# Redesigning an antibody Fv against a DUF5678 domain-containing protein

An arginine on a target helix is the landmark of this site, met by both chains of the starting antibody. The target is a DUF5678 domain-containing protein, and the sequence may cover only one domain of it. All structures and outcomes here are computational predictions, and none comes from an experiment.

Target: MDAVPAVNKERLVAQGEALYQQRLKSQLDPTYHGQIVAIEVESGDYFIGKSVTEAARKAREKYPEKVFYFVKIGFPAVHVRR

Starting Fv: VH: QVQLQQSRAELARPGASVKMSCKASGYASDILTIQWVKQRPGQALEWIGYIDVTNGNTKNNQKFKDKATLTADKSSSTAYMQLSSLTSDDSAVYYCARSGAGLNYWGQGTTLTVSS VL: DIVLTQSPAILSVTPGDSVSLSCRASQSVDISLHWYQQRSHESPRLLITYASVLRSGIPSRFSGNGSGTDFTLNINSVETEDFGMYFCQQEYNNRYTFGGGTKLEIK

Binder residues carry H: for the heavy chain or L: for the light chain, and target residues have no prefix. Numbering is sequential along each chain.

That arginine, R23, forms a salt bridge with L:E91 and a hydrogen bond with the backbone of H:G100. The light chain lies along the helical surface from A14 to S26, while the heavy chain meets the strand running from G44 to I48. Each round mutates the current lead and is compared with it.

## Round 1: H:I31V/N104D

H:I31, in CDR-H1, packs against Y32 and Y46, and H:N104, in CDR-H3, hydrogen-bonds to the S43 backbone. With both mutations, the modelled interface deteriorates, so the starting design stays.

The shorter valine keeps Y46 but loses Y32. The aspartate only grazes S43, perhaps because it lacks the amide that can donate to a backbone carbonyl. H:S29 also loses its hydrogen bond to D45. Either mutation could be responsible.

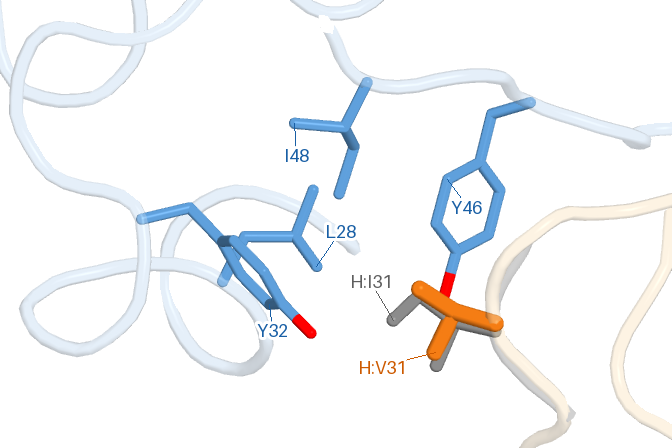
H:I31V is shown near L28, Y32, Y46 and I48, with the old side chain gray, the new one orange and target residues blue. The close-ups each come from a single predicted structure, whose polar contacts are dashed; the text goes by what most predictions agree on, which may be fewer bonds.

## Round 2: L:V53S

L:V53, in CDR-L2, rests against Q15. Serine here is predicted to strengthen binding, and this variant becomes the current lead.

The new hydroxyl hydrogen-bonds to Q15. A small polar side chain probably suits the glutamine's amide better than valine, which can offer only packing.

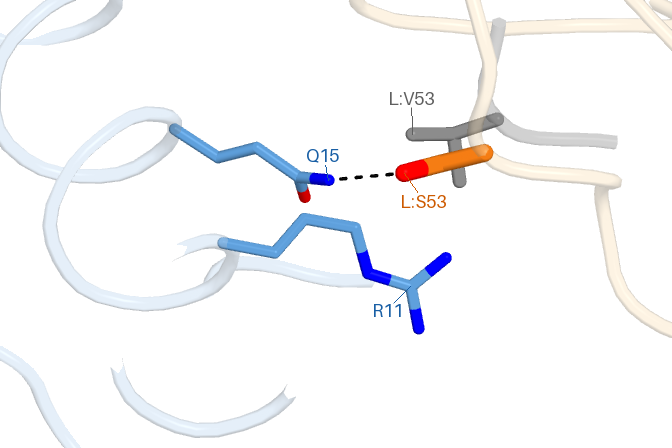
L:V53S is shown with R11 and Q15.

## Round 3: L:E91Q/N94D

Both positions lie in CDR-L3. L:E91 packs against R23 and pairs with its charge. L:N94 shares a backbone hydrogen bond with Q22, hydrogen-bonds to S26 and Q27, and packs on S26. The modelled interface deteriorates sharply, and the pair is dropped.

Neutral glutamine gives up the salt bridge and only brushes Q22 and R23. The aspartate keeps the bonds to Q22 and S26 but loses Q27, and neighbouring L:N93 lets go of Q22. Leaving R23 without its counter-charge is a plausible cause, though neither mutation is tested alone.

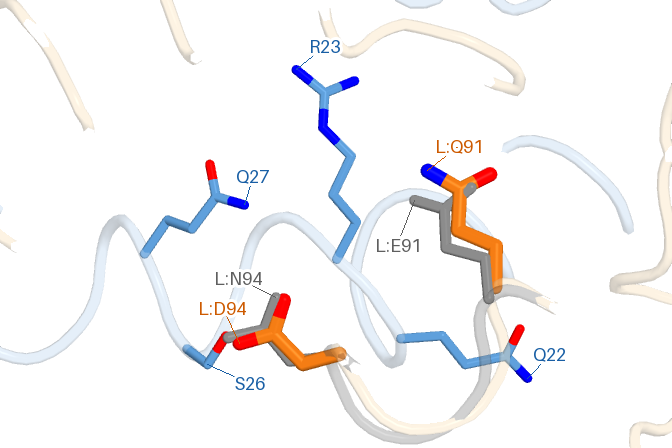
L:E91Q/N94D is shown with Q22, R23, S26 and Q27.

## Round 4: L:S32Y/Y92S

L:S32, in CDR-L1, makes only glancing contact with A18 and Q22, while L:Y92, in CDR-L3, packs against Q22. Exchanging the residue types is predicted to weaken binding greatly, and the lead is unchanged.

The new tyrosine packs on A18 and Q22, but the new serine scarcely reaches Q22, and L:I31 loses its packing on A14 and A18. The relocated ring may crowd L:I31 off the helix while failing to replace the ring removed from CDR-L3.

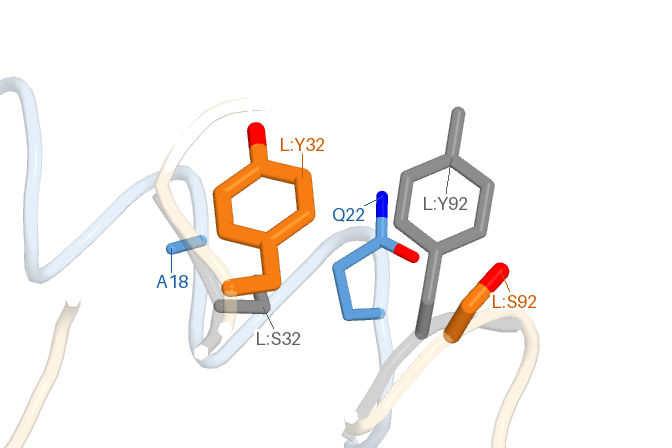
L:S32Y/Y92S is shown with A18 and Q22.

## Round 5: H:G100H

H:G100, in CDR-H3, hydrogen-bonds to R23 through its backbone. Histidine makes the modelled interface deteriorate markedly, so glycine stays.

The R23 bond survives, and the histidine packs on G44, D45 and Y46 and hydrogen-bonds to the G44 backbone. CDR-H1 loses ground, however: H:D30 drops its backbone bond with Y46, H:S29 its packing on D45, and H:A28 its packing on Y63. The ring seems to win its contacts by prying that loop away from the strand.

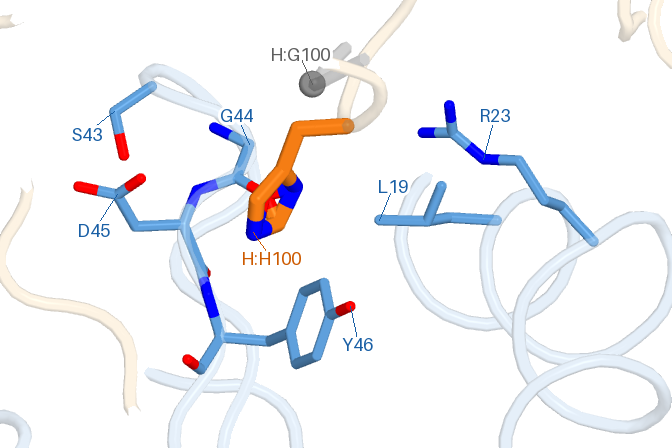
H:G100H is shown with L19, R23 and S43 through Y46.

## Round 6: H:Y50W

H:Y50, in CDR-H2, packs against Q27. Tryptophan leaves the modelled interface about as good as before and is not carried forward.

It also packs on Q27, while L:N94 loses its packing on S26. Either aromatic ring appears adequate, with no evident reward for extra size.

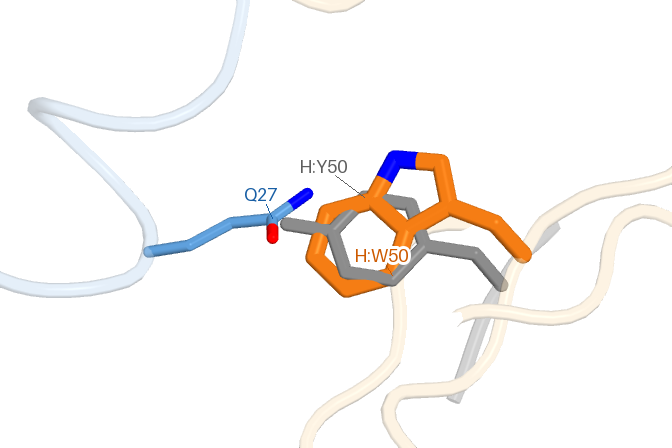
H:Y50W is shown with Q27.

## Round 7: H:G100F and L:Y50N

Phenylalanine replaces the glycine whose backbone bonds to R23, and asparagine replaces L:Y50, the CDR-L2 tyrosine lying across Q15, A18 and L19. Together they are predicted to weaken binding severely, and both are discarded.

The variant has no reliable pose, so its contacts cannot be read. Added bulk in CDR-H3 and the loss of a broad packing surface on the helix could each contribute.

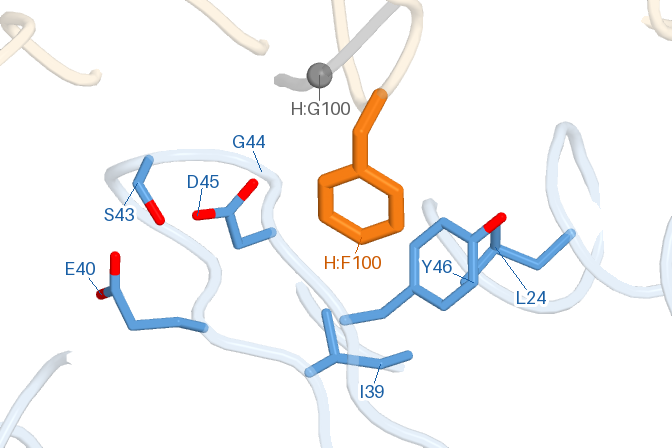
H:G100F is shown with L24, I39, E40 and S43 through Y46.

## Round 8: H:D52A and L:R95Q

Neither H:D52 in CDR-H2 nor L:R95 in CDR-L3 has a persistent contact with the target. The modelled interface improves when both are replaced, and they join L:V53S in the current lead.

The alanine and glutamine make no steady contact either, so the contacts do not explain the gain. Removing these charges might alter loop shape or longer-range electrostatics, but neither mutation can be credited separately.

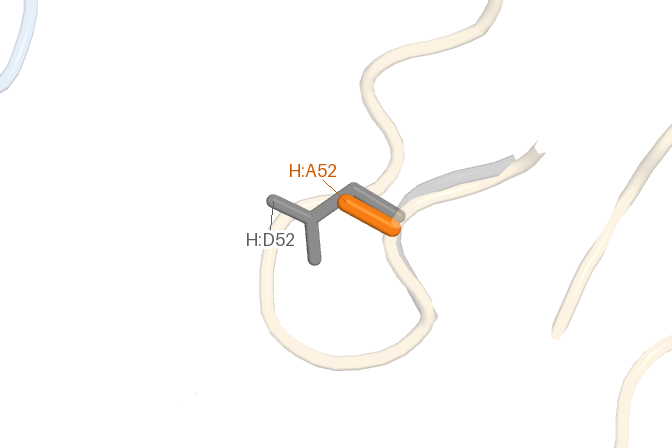
H:D52A is shown, with no target residue near enough to draw.

## Round 9: H:R98N

H:R98, at the base of CDR-H3, forms a salt bridge with D45. Asparagine is predicted to strengthen binding and is carried forward.

The salt bridge disappears and the new residue has no lasting target contact, but adjacent H:S99 gains a backbone hydrogen bond to R23. The smaller, neutral residue may let the loop settle against R23. Salt bridges also cost desolvation, so this one may have contributed little overall.

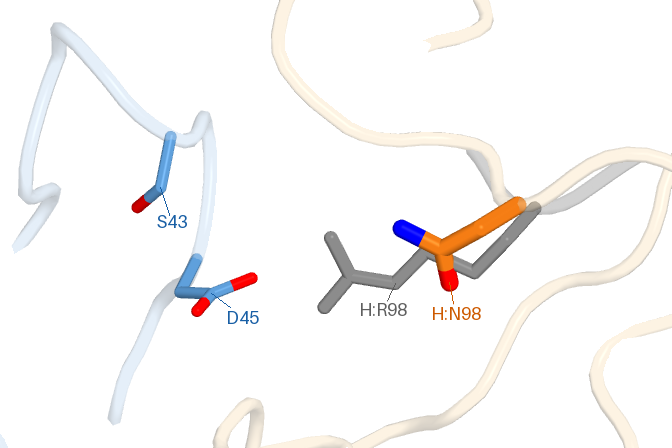
H:R98N is shown with S43 and D45.

## Round 10: H:G102N and L:Y96M

In the current lead, H:G102 in CDR-H3 just brushes R23, and L:Y96 in CDR-L3 lightly touches R23 and Q27. The modelled interface deteriorates drastically, and neither mutation is kept.

No dependable pose emerges. Such light contacts do not account for a loss this large. The glycine's flexibility or the tyrosine's bulk may help shape the loops around R23.

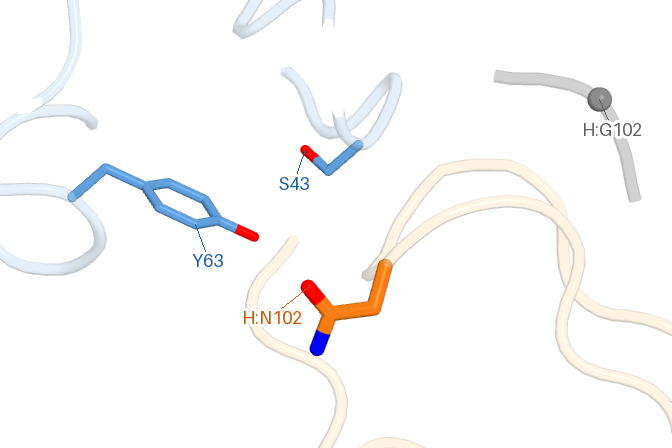
H:G102N is shown near S43 and Y63, with the variant laid onto the earlier design's pose.

## Round 11: L:I31N/S32Y

In CDR-L1, L:I31 packs on A14 and A18, and L:S32 skims A18 and Q22. This combination is predicted to weaken binding substantially, so the lead stands.

The tyrosine again packs on A18 and Q22, but the asparagine finds no stable contact. L:Y92 and L:N94 lose their hold on Q22, and H:Y50 leaves Q27. A polar amide is probably a poor match for the alanines' methyl groups. The tyrosine may also displace its neighbours, although it is never tested alone.

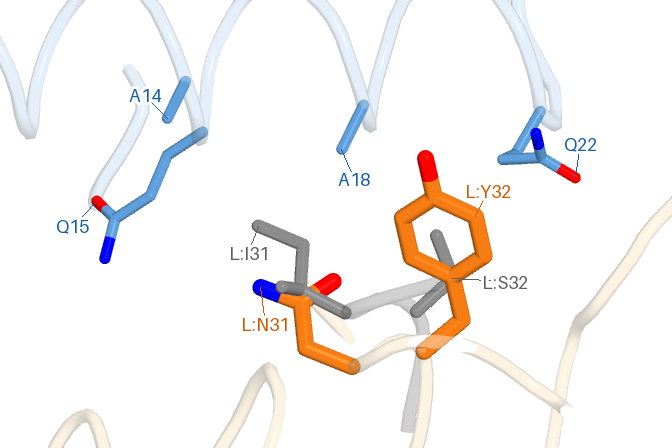
L:I31N/S32Y is shown with A14, Q15, A18 and Q22.

## Round 12: H:D30N

H:D30, in CDR-H1, shares a backbone hydrogen bond with Y46, packs on F47, bonds to the I48 backbone and forms a salt bridge with K58. With asparagine the modelled interface deteriorates, and aspartate is retained.

Only the salt bridge is lost. Because the two side chains are so similar in shape, this is good evidence that the negative charge facing K58 matters.

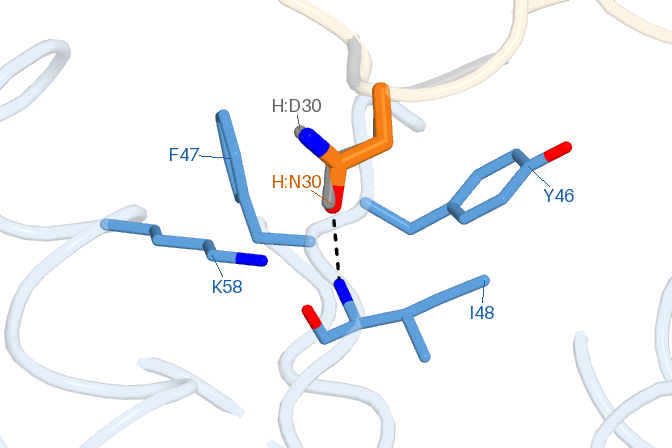
H:D30N is shown with Y46, F47, I48 and K58.

## Round 13: L:Y50D

L:Y50, which covers Q15, A18 and L19, now changes alone. Aspartate is predicted to weaken binding dramatically and is set aside.

The model cannot place this variant with confidence. A short, charged side chain probably cannot cover the nonpolar patch of A18 and L19, a reading that also fits the asparagine in round 7.

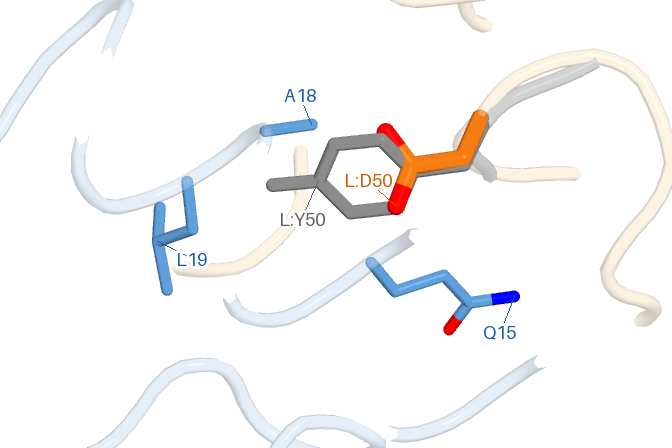
L:Y50D is shown with Q15, A18 and L19, with the variant laid onto the earlier design's pose.

## Round 14: H:G100W

Tryptophan takes the place of H:G100, whose backbone bonds to R23. The modelled interface deteriorates steeply, and the lead keeps its glycine.

There is no trustworthy pose. Together with the histidine and phenylalanine variants, this suggests too little room for a ring between R23 and the strand. Small side chains remain untested.

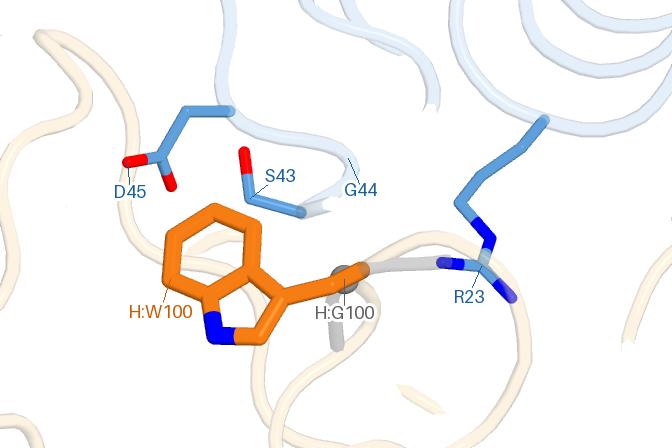
H:G100W is shown with R23, S43, G44 and D45.

## Round 15: L:L54N

L:L54, in CDR-L2, has no steady contact with the target. Asparagine makes essentially no difference to predicted binding and is not adopted.

It makes no regular contact either, consistent with a position outside the interface.

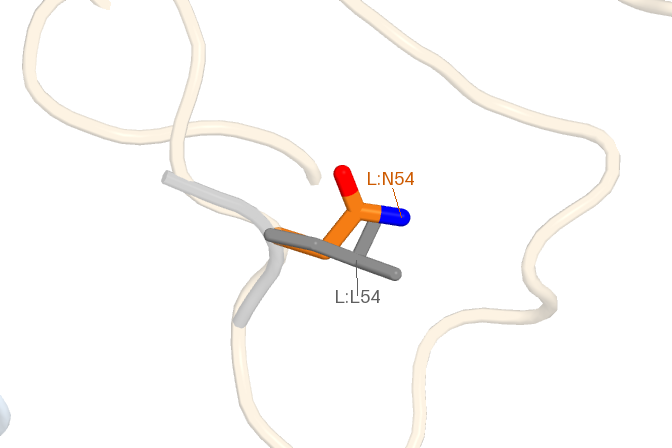
L:L54N is shown, with no target residue within drawing range.

## Round 16: L:L54F

The same non-contacting leucine becomes phenylalanine. The modelled interface holds roughly level, and leucine stays.

The ring does not engage the target, and a new backbone hydrogen bond from L:Y50 to R11 brings no clear benefit. The position seems to tolerate both polar and aromatic residues.

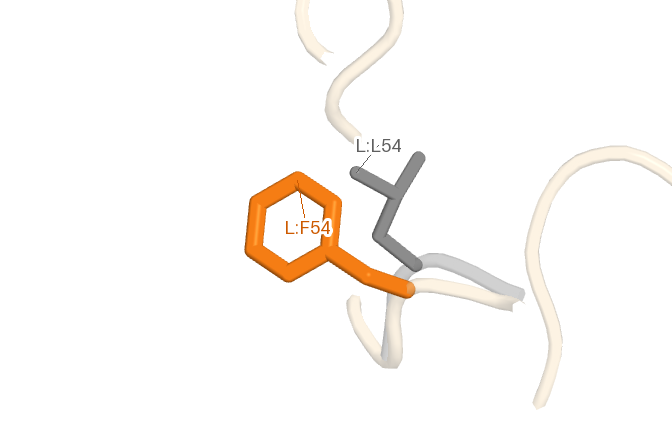
L:L54F is shown, with no target residue close enough to appear.

## The resulting design

The best design is the lead from round 9, carrying H:D52A/R98N and L:V53S/R95Q. Its interface is modelled with confidence, and it is predicted to bind far more strongly than the starting Fv.

Final Fv: VH: QVQLQQSRAELARPGASVKMSCKASGYASDILTIQWVKQRPGQALEWIGYIAVTNGNTKNNQKFKDKATLTADKSSSTAYMQLSSLTSDDSAVYYCANSGAGLNYWGQGTTLTVSS VL: DIVLTQSPAILSVTPGDSVSLSCRASQSVDISLHWYQQRSHESPRLLITYASSLRSGIPSRFSGNGSGTDFTLNINSVETEDFGMYFCQQEYNNQYTFGGGTKLEIK

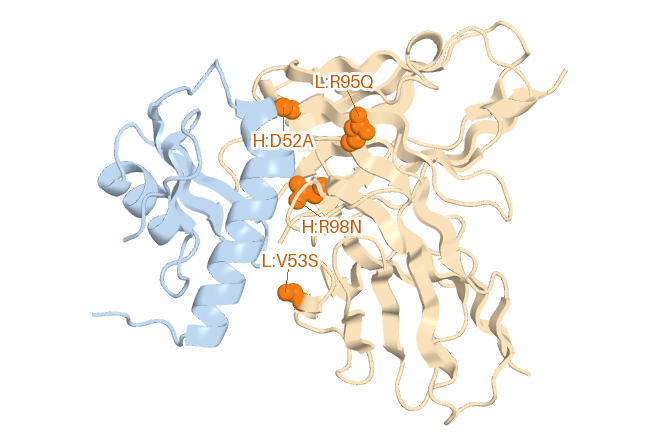
The whole final complex is shown with the target pale blue, the binder pale orange and side chains that differ from the start as orange spheres.

## What this target wants from a binder

Along the helical surface, the predictions favor an aromatic ring at L:50 over Q15, A18 and L19, and a small hydroxyl at L:53, which in the final design bonds to both R11 and Q15. With less certainty, because they changed only in pairs, they favor a hydrophobic L:I31 on A14 and A18, L:Y92 on Q22, and L:N94 beside S26 and Q27. Tyrosine and tryptophan serve about equally at H:50, against Q27.

Around R23, the modelled preference is for an acid at L:91 and a compact CDR-H3, with glycine at H:100 and asparagine over arginine at H:98. Along the strand, it is for aspartate at H:30, combining bonds to the target backbone with a charge facing K58. H:I31 and H:N104 are worth keeping, as is the uncharged pair H:A52 and L:Q95, while L:54 looks flexible.

The predictions argue against rings at H:100, short polar residues at L:50 and neutralizing H:D30. They also suggest caution with tyrosine at L:32 and with changing H:G102 and L:Y96 together. Bulk that gains local contacts while dislodging neighbouring residues repeatedly accompanies weaker predicted binding.